Thioredoxin is a small redox protein that reduces disulfide bonds in other proteins. The target sequence is: MALIHATQEDFEKIASTNEVVVVDFWATWCGPCRAFGPIFEQVSAKFEDVPFVKVDIDQSPDLASAAAIKAVPTVMVIKRGDVIYRQAGALLPADLEDLVNQAKAYDPSKDDENNKDDEGDSVSE

The binding site centres on an acidic helix and extends to a neighbouring strand and loop residues. The binder is a nanobody, numbered sequentially rather than by an antibody scheme, with this starting sequence: QLQLVESGGGLVQAGGSMRLSCAASRNVADVVLGWHRQAPGKQRELVAKIGKGSIDYADSVKGRFTISRDNTKNTVYLQMNSLKVEDTAVYYCAAIFMIKQETYWGQGTQVTVSS

Computed backbone of the complex, before any changes:
């Protein structure tokens, strides 16, 4: 259940039915992607409750465009349907593990307390 | 808001040991914690970081420094052994929130290694 190769149709189902999903956007022509692929698979075995989904951007260009993928590899994390992380670049195994652990623990309601609107954005014109 | 308070710095003789502590004002068990340092005239650099299951060290400190954490106290430690004059720097505690892409810093503690 951990490692999945997905196209557009599969991806939307997986993202909507799982609390946390980790995504590797990759391409066959991408050297760093070939180095990251084994790392992604290795870490996926440690998180059986989290789908690790690989998306080939050349086979699923509409999905890559919708996710605003500008470079490969790009790691994306979705929690309860929301993109909570998206960064280009391969991660070391320990960094990917830490990212997934932080994603599982992340609770935006605790962090924000719903008091985010009192500053910063007052100059949005 | 998250506050990080370093302690344990000071003056130490070359070859000596020193332990730095950094207490966080709230729960950081799921956060990557780290130590960075800035030597005079140099850029701030990573010394060590510790996640839930991960530890990473700068090459210059491997085998001499040990990072550890006590999540019951929300505290990260840096044990520094076999200190060299080149280790002289201000040492900063960091809390790295990967999801929010934010890093919180302490005010730093001076470590001075005399020859």
């Amino acid at each position: 259940m951990a490692l999945i190769h997905a196209t557009q149709e599969d991806f939307e189902k997986i993202a909507s039915t799982n609390e946390v999903v980790v995504v590797d956007f990759w391409a066959t022509w991408c050297g760093p992607c070939r180095a990251f692929g084994p790392i992604f698979e290795q870490v996926s075995a440690k998180f059986e409750d989290v789908p690790f989904v690989k998306v080939d951007i050349d086979q699923s260009p509409d999905l890559a465009s919708a996710a605003a993928i500008k470079a490969v590899p790009t790691v994306m994390v979705i929690k309860r349907g929301d993109v909570i992380y998206r960064q280009a670049g391969a991660l070391l195994p320990a960094d990917l593990e830490d990212l997934v652990n932080q994603a599982k623990a992340y609770d935006p309601s605790k962090d924000d307390e719903n008091n985010k609107d009192d500053e910063g954005d007052s100059v949005s014109e | 808001q998250l506050q990080l308070v370093e302690s344990g710095g000071g003056l130490v003789q070359a070859g000596g040991s020193m332990r730095l502590s950094c207490a966080a004002s709230r729960n950081v068990a799921d956060v990557v914690l780290g130590w960075h340092r800035q030597a005079p005239g140099k850029q701030r650099e990573l010394v060590a970081k510790i996640g839930k299951g991960s530890i990473d060290y700068a090459d210059s400190v491997k085998g001499r420094f040990t990072i550890s954490r006590d999540n019951t106290k929300n505290t990260v430690y840096l044990q520094m052994n076999s200190l060299k004059v080149e280790d002289t720097a201000v040492y900063y505690c960091a809390a790295i929130f990967m999801i929010k892409q934010e890093t919180y810093w302490g005010q730093g503690t001076q470590v001075t290694v005399s020859s």

All structures and binding outcomes described here are computed predictions, not measurements.

In the starting complex, the nanobody's CDR2 loop meets target A94, D95, D98 and N101, while CDR1 touches target D98, Q102 and A105. CDR3 forms backbone hydrogen bonds to target Q102 and lays hydrophobic side chains around it. Each trial modifies the incumbent, the best design so far, and is compared with it.

## Trial 1: M98I

Binder M98 lies against target D98, L99 and Q102, with a backbone hydrogen bond to Q102. Isoleucine leaves predicted affinity about level, and the incumbent stays. The pose shifts, but I98 keeps these contacts and adds target Y85, while binder K100 gains a salt bridge to target D111. Either hydrophobic side chain appears adequate.

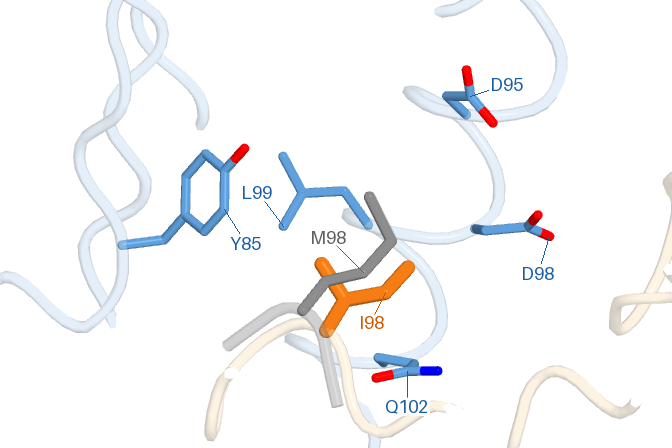
Binder M98I with target Y85, D95, D98, L99 and Q102; close-ups show the old side chain in gray, the new in orange and target residues in blue. The close-ups each come from a single predicted structure, whose polar contacts are dashed; the description keeps to bonds found in a majority of the models.

## Trial 2: Q101G

Binder Q101, in CDR3, rests against target Q87 and hydrogen-bonds to it. Substituting glycine makes little difference to predicted binding and is not retained. G101 has no stable target contact, though binder K100 again pairs with target D111. The glutamine's contacts may be dispensable, or the salt bridge may offset their loss.

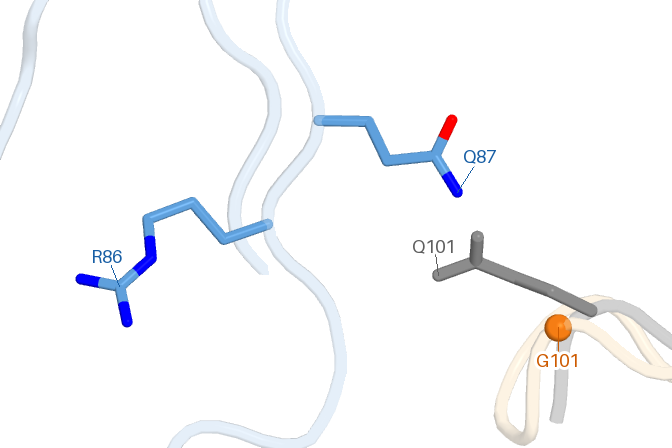
Binder Q101G with target R86 and Q87.

## Trial 3: Q101T

Threonine now replaces the same glutamine opposite target Q87. This variant comes out behind in the prediction. The pose shifts and T101 only grazes Q87, although the binder K100 salt bridge appears again. Since glycine is tolerated, the lost hydrogen bond is an insufficient explanation; threonine's branched side chain may suit the loop poorly.

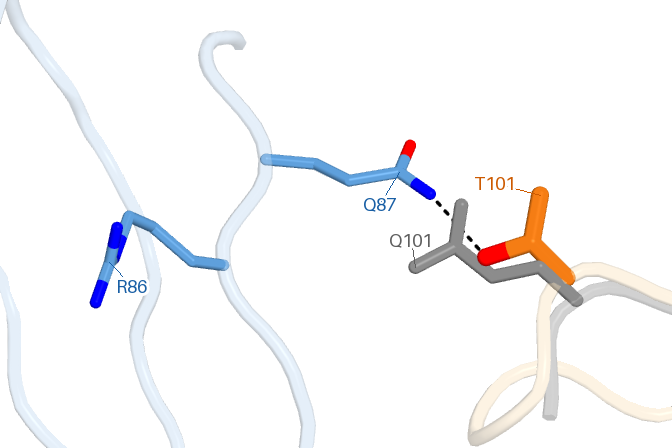
Binder Q101T with target R86 and Q87.

## Trial 4: G51L

Binder G51, in CDR2, makes only marginal contact with target D98. Leucine here is predicted to diminish binding. The variant has no reliable pose, so its contacts cannot be read, but the loop may lack room for leucine or need glycine's flexibility.

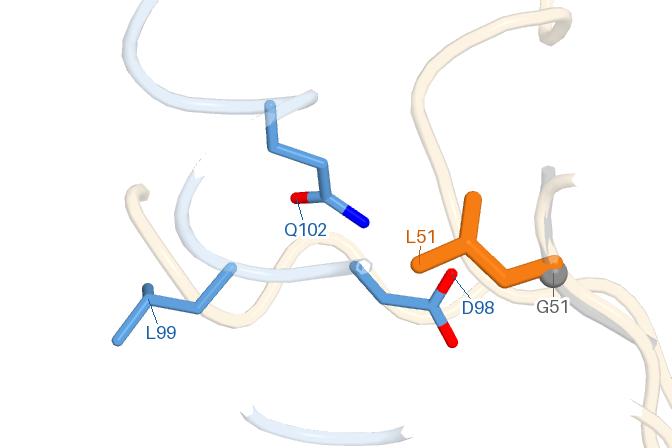
Binder G51L, laid onto the incumbent's pose, with target D98, L99 and Q102.

## Trial 5: G53T

Binder G53, another CDR2 glycine that skims target D98, becomes threonine. Predicted affinity rises, and the variant becomes the incumbent. In a shifted pose, T53 hydrogen-bonds to target E97 and N101. Its hydroxyl probably helps by engaging polar helix residues that glycine cannot reach.

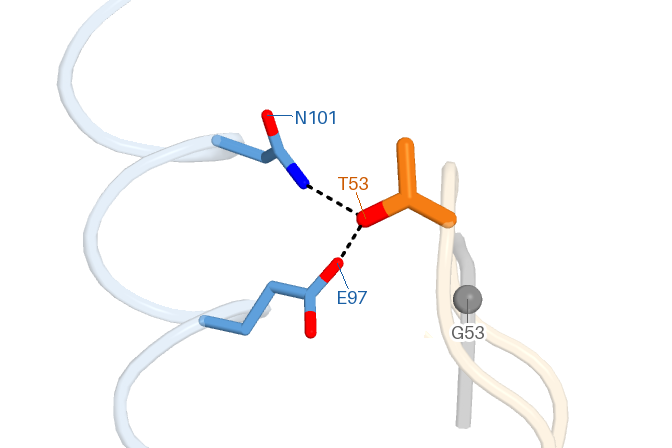
Binder G53T with target E97 and N101.

## Trial 6: I99V

Binder I99, in CDR3, nestles among target I84, Q102, A103 and Y106. With valine, predicted affinity falls sharply. V99 touches the same residues, but binder K100 and Q101 lose their packing against target D111 and Q87, respectively. Binder D56 also leaves the vicinity of like-charged target D95. The shorter side chain may fill this largely hydrophobic patch less well and unsettle the loop.

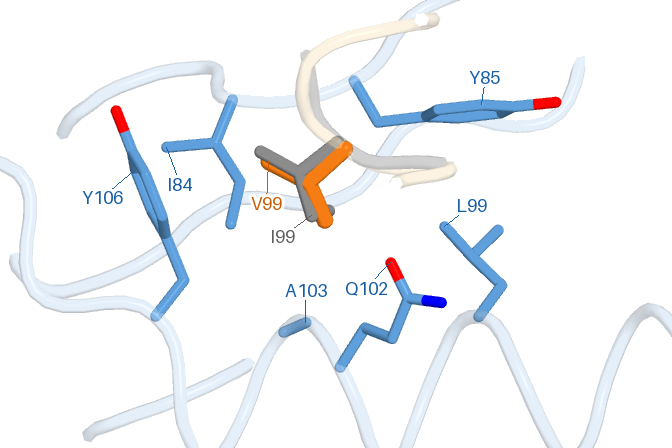
Binder I99V with target I84, Y85, L99, Q102, A103 and Y106.

## Trial 7: T53N

Asparagine replaces binder T53, the hydrogen-bond partner of target E97 and N101. The variant comes out far behind in the prediction. The pose moves, N53 scarcely reaches either partner, and binder D56 no longer sits near target D95. Polarity alone seems insufficient, and the bonds probably depend on threonine's geometry.

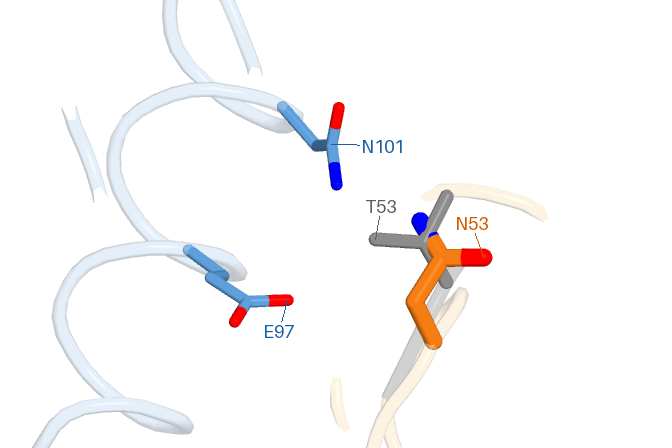
Binder T53N with target E97 and N101.

## Trial 8: S54T

Binder S54, in CDR2, contacts target A94 and hydrogen-bonds to target D98. Threonine is predicted to boost binding and is carried forward. T54 preserves both interactions and adds packing against target E97 and D98. The extra methyl group likely improves the fit while the hydroxyl keeps its role.

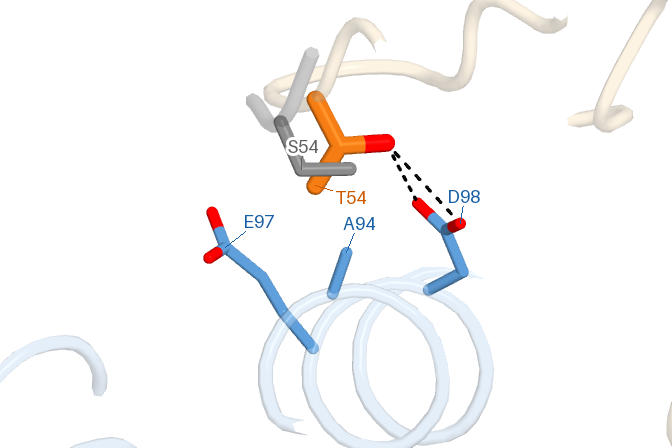
Binder S54T with target A94, E97 and D98.

## Trial 9: I99E

Glutamate replaces binder I99 amid target I84, Q102, A103 and Y106. Predicted affinity falls steeply, and no dependable pose emerges. A likely cause is the cost of burying a negative charge in a mostly nonpolar patch on an already acidic target.

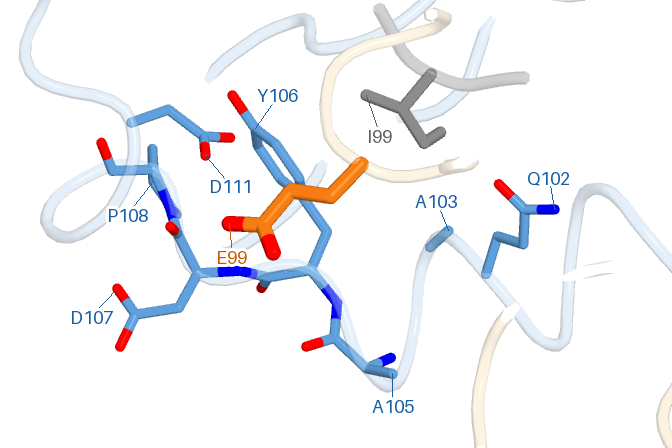
Binder I99E, laid onto the incumbent's pose, with target Q102, A103, A105, Y106, D107, P108 and D111.

## Trial 10: K49N

Binder K49, in CDR2, forms a salt bridge with target D95. Substitution by asparagine is predicted to diminish binding. N49 makes no persistent target contact, presumably because the short, neutral amide offers neither lysine's reach nor its charge.

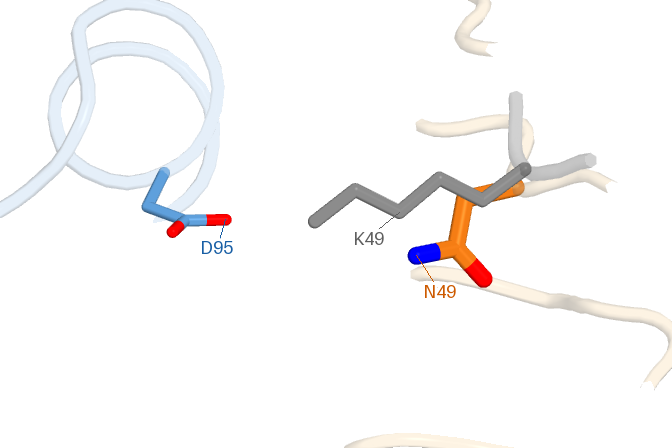
Binder K49N with target D95.

## Trial 11: G51A and T54V

Alanine replaces binder G51, which brushes target D98, and valine replaces binder T54, which contacts target A94, E97 and D98 and hydrogen-bonds to the last. The pair comes out far behind in the prediction, without a reliable pose. Valine lacks the bonding hydroxyl and alanine may crowd the loop, but their effects cannot be separated.

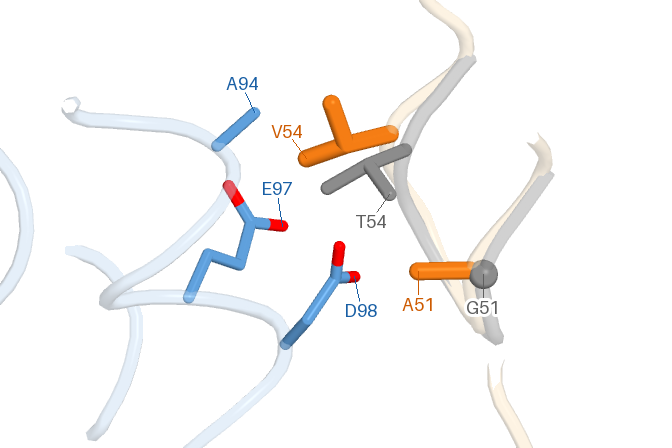
Binder G51A and T54V, laid onto the incumbent's pose, with target A94, E97 and D98.

## Trial 12: D56Q

Binder D56, in CDR2, lightly touches target A94. With glutamine, predicted affinity rises, giving a new incumbent. Q56 settles against A94 and hydrogen-bonds to target D95. The gain plausibly comes from exchanging a negative charge near the acidic helix for a neutral hydrogen-bond donor.

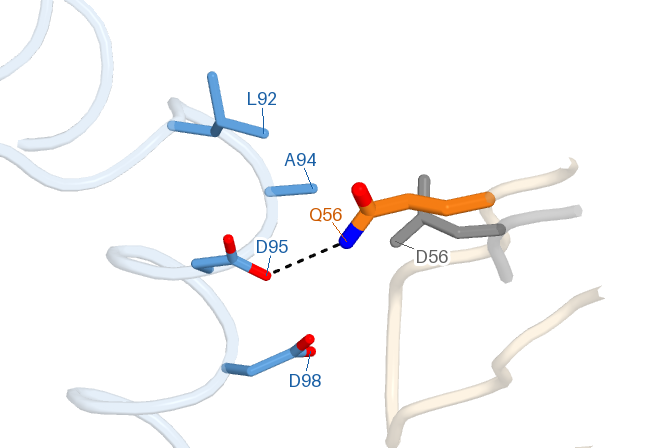
Binder D56Q with target L92, A94, D95 and D98.

## Trial 13: I99W

Tryptophan takes the place of binder I99 against target I84, Q102, A103 and Y106. The substitution is predicted to diminish binding. W99 retains Q102 and Y106 but loses I84 and A103, while binder M98 trades packing on target Q102 for D95. The ring appears too bulky to sit where isoleucine does.

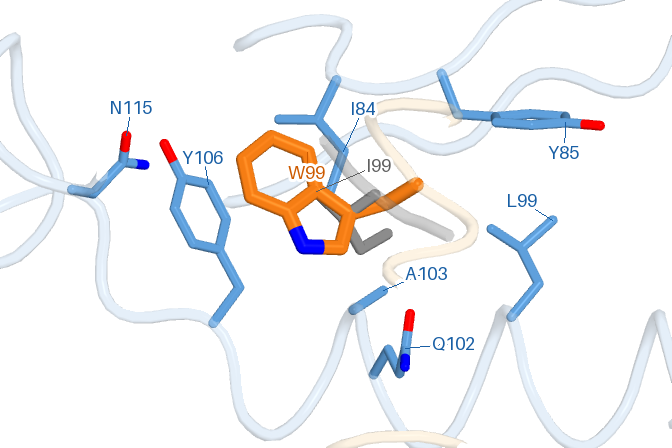
Binder I99W with target I84, Y85, L99, Q102, A103, Y106 and N115.

## Trial 14: D30Y

Binder D30, in CDR1, leans on target A105. When it becomes tyrosine, predicted affinity falls markedly. Y30 still touches A105, so the contacts do not explain the loss.

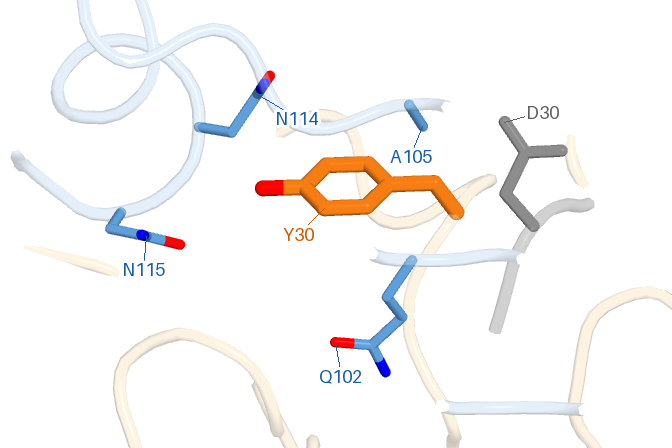
Binder D30Y with target Q102, A105, N114 and N115.

## Trial 15: D30L and Q56Y

Leucine replaces binder D30 beside target A105, and tyrosine replaces binder Q56, which contacts target A94 and hydrogen-bonds to D95. Together they are predicted to diminish binding greatly, and the pose is uncertain. Losing the aspartate, the glutamine's hydrogen bond or both could be responsible.

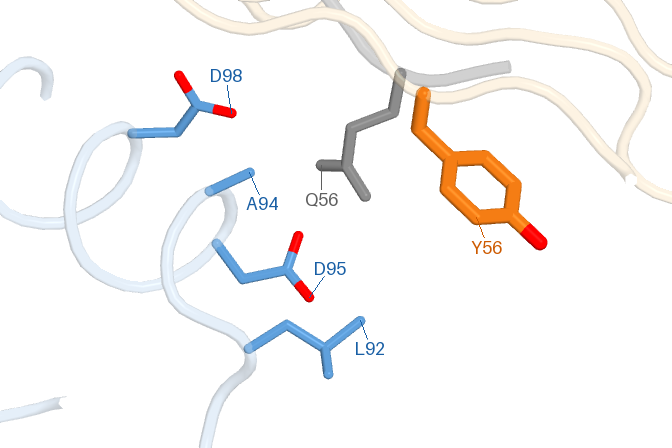
Binder Q56Y with target L92, A94, D95 and D98.

## Trial 16: V31L and V32T

In CDR1, binder V31, which grazes target Q102, becomes leucine, and binder V32, which rests on target D98, becomes threonine. The variant comes out ahead in the prediction and becomes the incumbent. L31 remains peripheral, T32 hydrogen-bonds to Q102, and binder F97 gains contact with target Y106. The new bond is a plausible contributor, although neither substitution is tested alone.

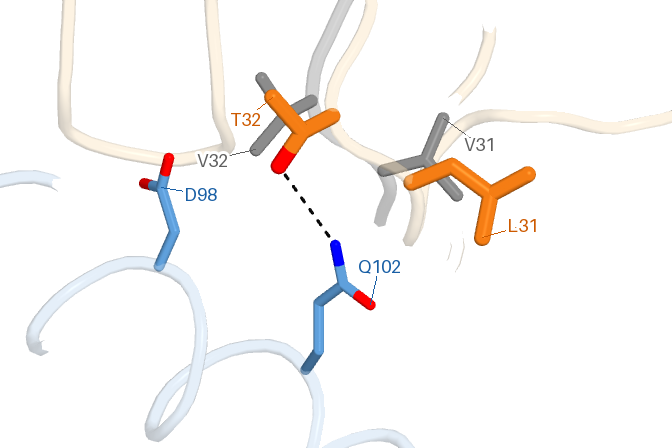
Binder V31L and V32T with target D98 and Q102.

## Trial 17: T53R and I99L

Binder T53, bonded to target E97 and N101, becomes arginine, while binder I99, set against target I84, Q102, A103 and Y106, becomes leucine. Predicted affinity falls far below the incumbent's. R53 loses the hydrogen bonds and only skims E97, whereas L99 keeps isoleucine's partners and adds target Y85. The lost bonds may matter, but I99V shows that retained contacts do not rule out a cost at position 99.

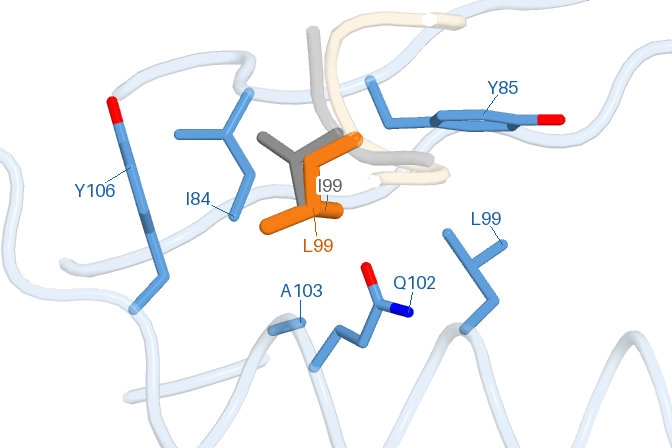
Binder I99L with target I84, Y85, L99, Q102, A103 and Y106.

## Trial 18: F97Q

Binder F97, in CDR3, lies against target Y106. Glutamine leaves predicted binding essentially unchanged, and the incumbent stands. Q97 makes only glancing contact with target Q102 and Y106, suggesting that the aromatic packing contributes little.

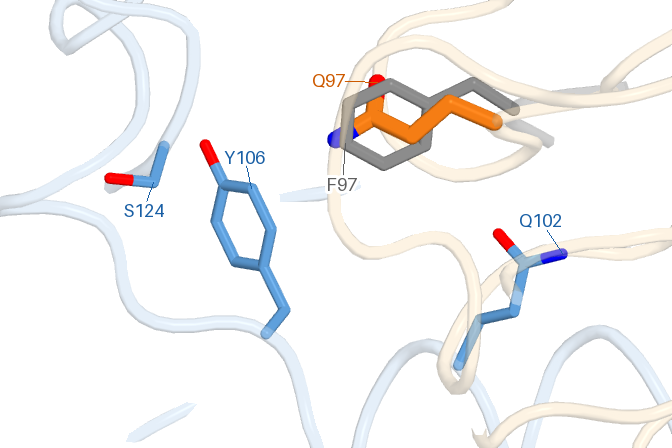
Binder F97Q with target Q102, Y106 and S124.

## What the predictions favor

The best design is that of trial 16, carrying V31L, V32T, G53T, S54T and D56Q. It comes out far ahead of the start in the prediction, with a confidently modelled interface. Its sequence is: QLQLVESGGGLVQAGGSMRLSCAASRNVADLTLGWHRQAPGKQRELVAKIGKTTIQYADSVKGRFTISRDNTKNTVYLQMNSLKVEDTAVYYCAAIFMIKQETYWGQGTQVTVSS

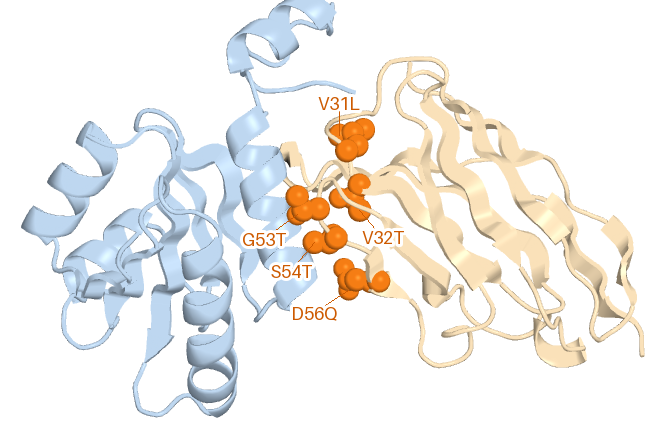
The final complex, with the target in pale blue, the binder in pale orange and side chains that differ from the start as orange spheres.

Along the acidic helix, the predictions favor a positive charge and well-placed hydrogen-bond donors. Binder K49 and Q56 engage target D95, binder T53 bonds to target E97 and N101, and binder T54 to target D98. Target Q102 is held by backbone hydrogen bonds with binder I96 and M98, and by binder T32, which is favored together with L31.

On the patch formed by target I84, A103 and Y106, the predictions favor isoleucine at binder position 99 over smaller valine, bulkier tryptophan or charged glutamate. Nearby binder positions are more permissive: 98 accepts isoleucine, 97 glutamine, and 101 glycine, though not threonine. The predictions also favor keeping binder D30 and G51, avoiding bulky replacements at either, and preserving the charge at 49 and the threonine hydroxyls at 53 and 54.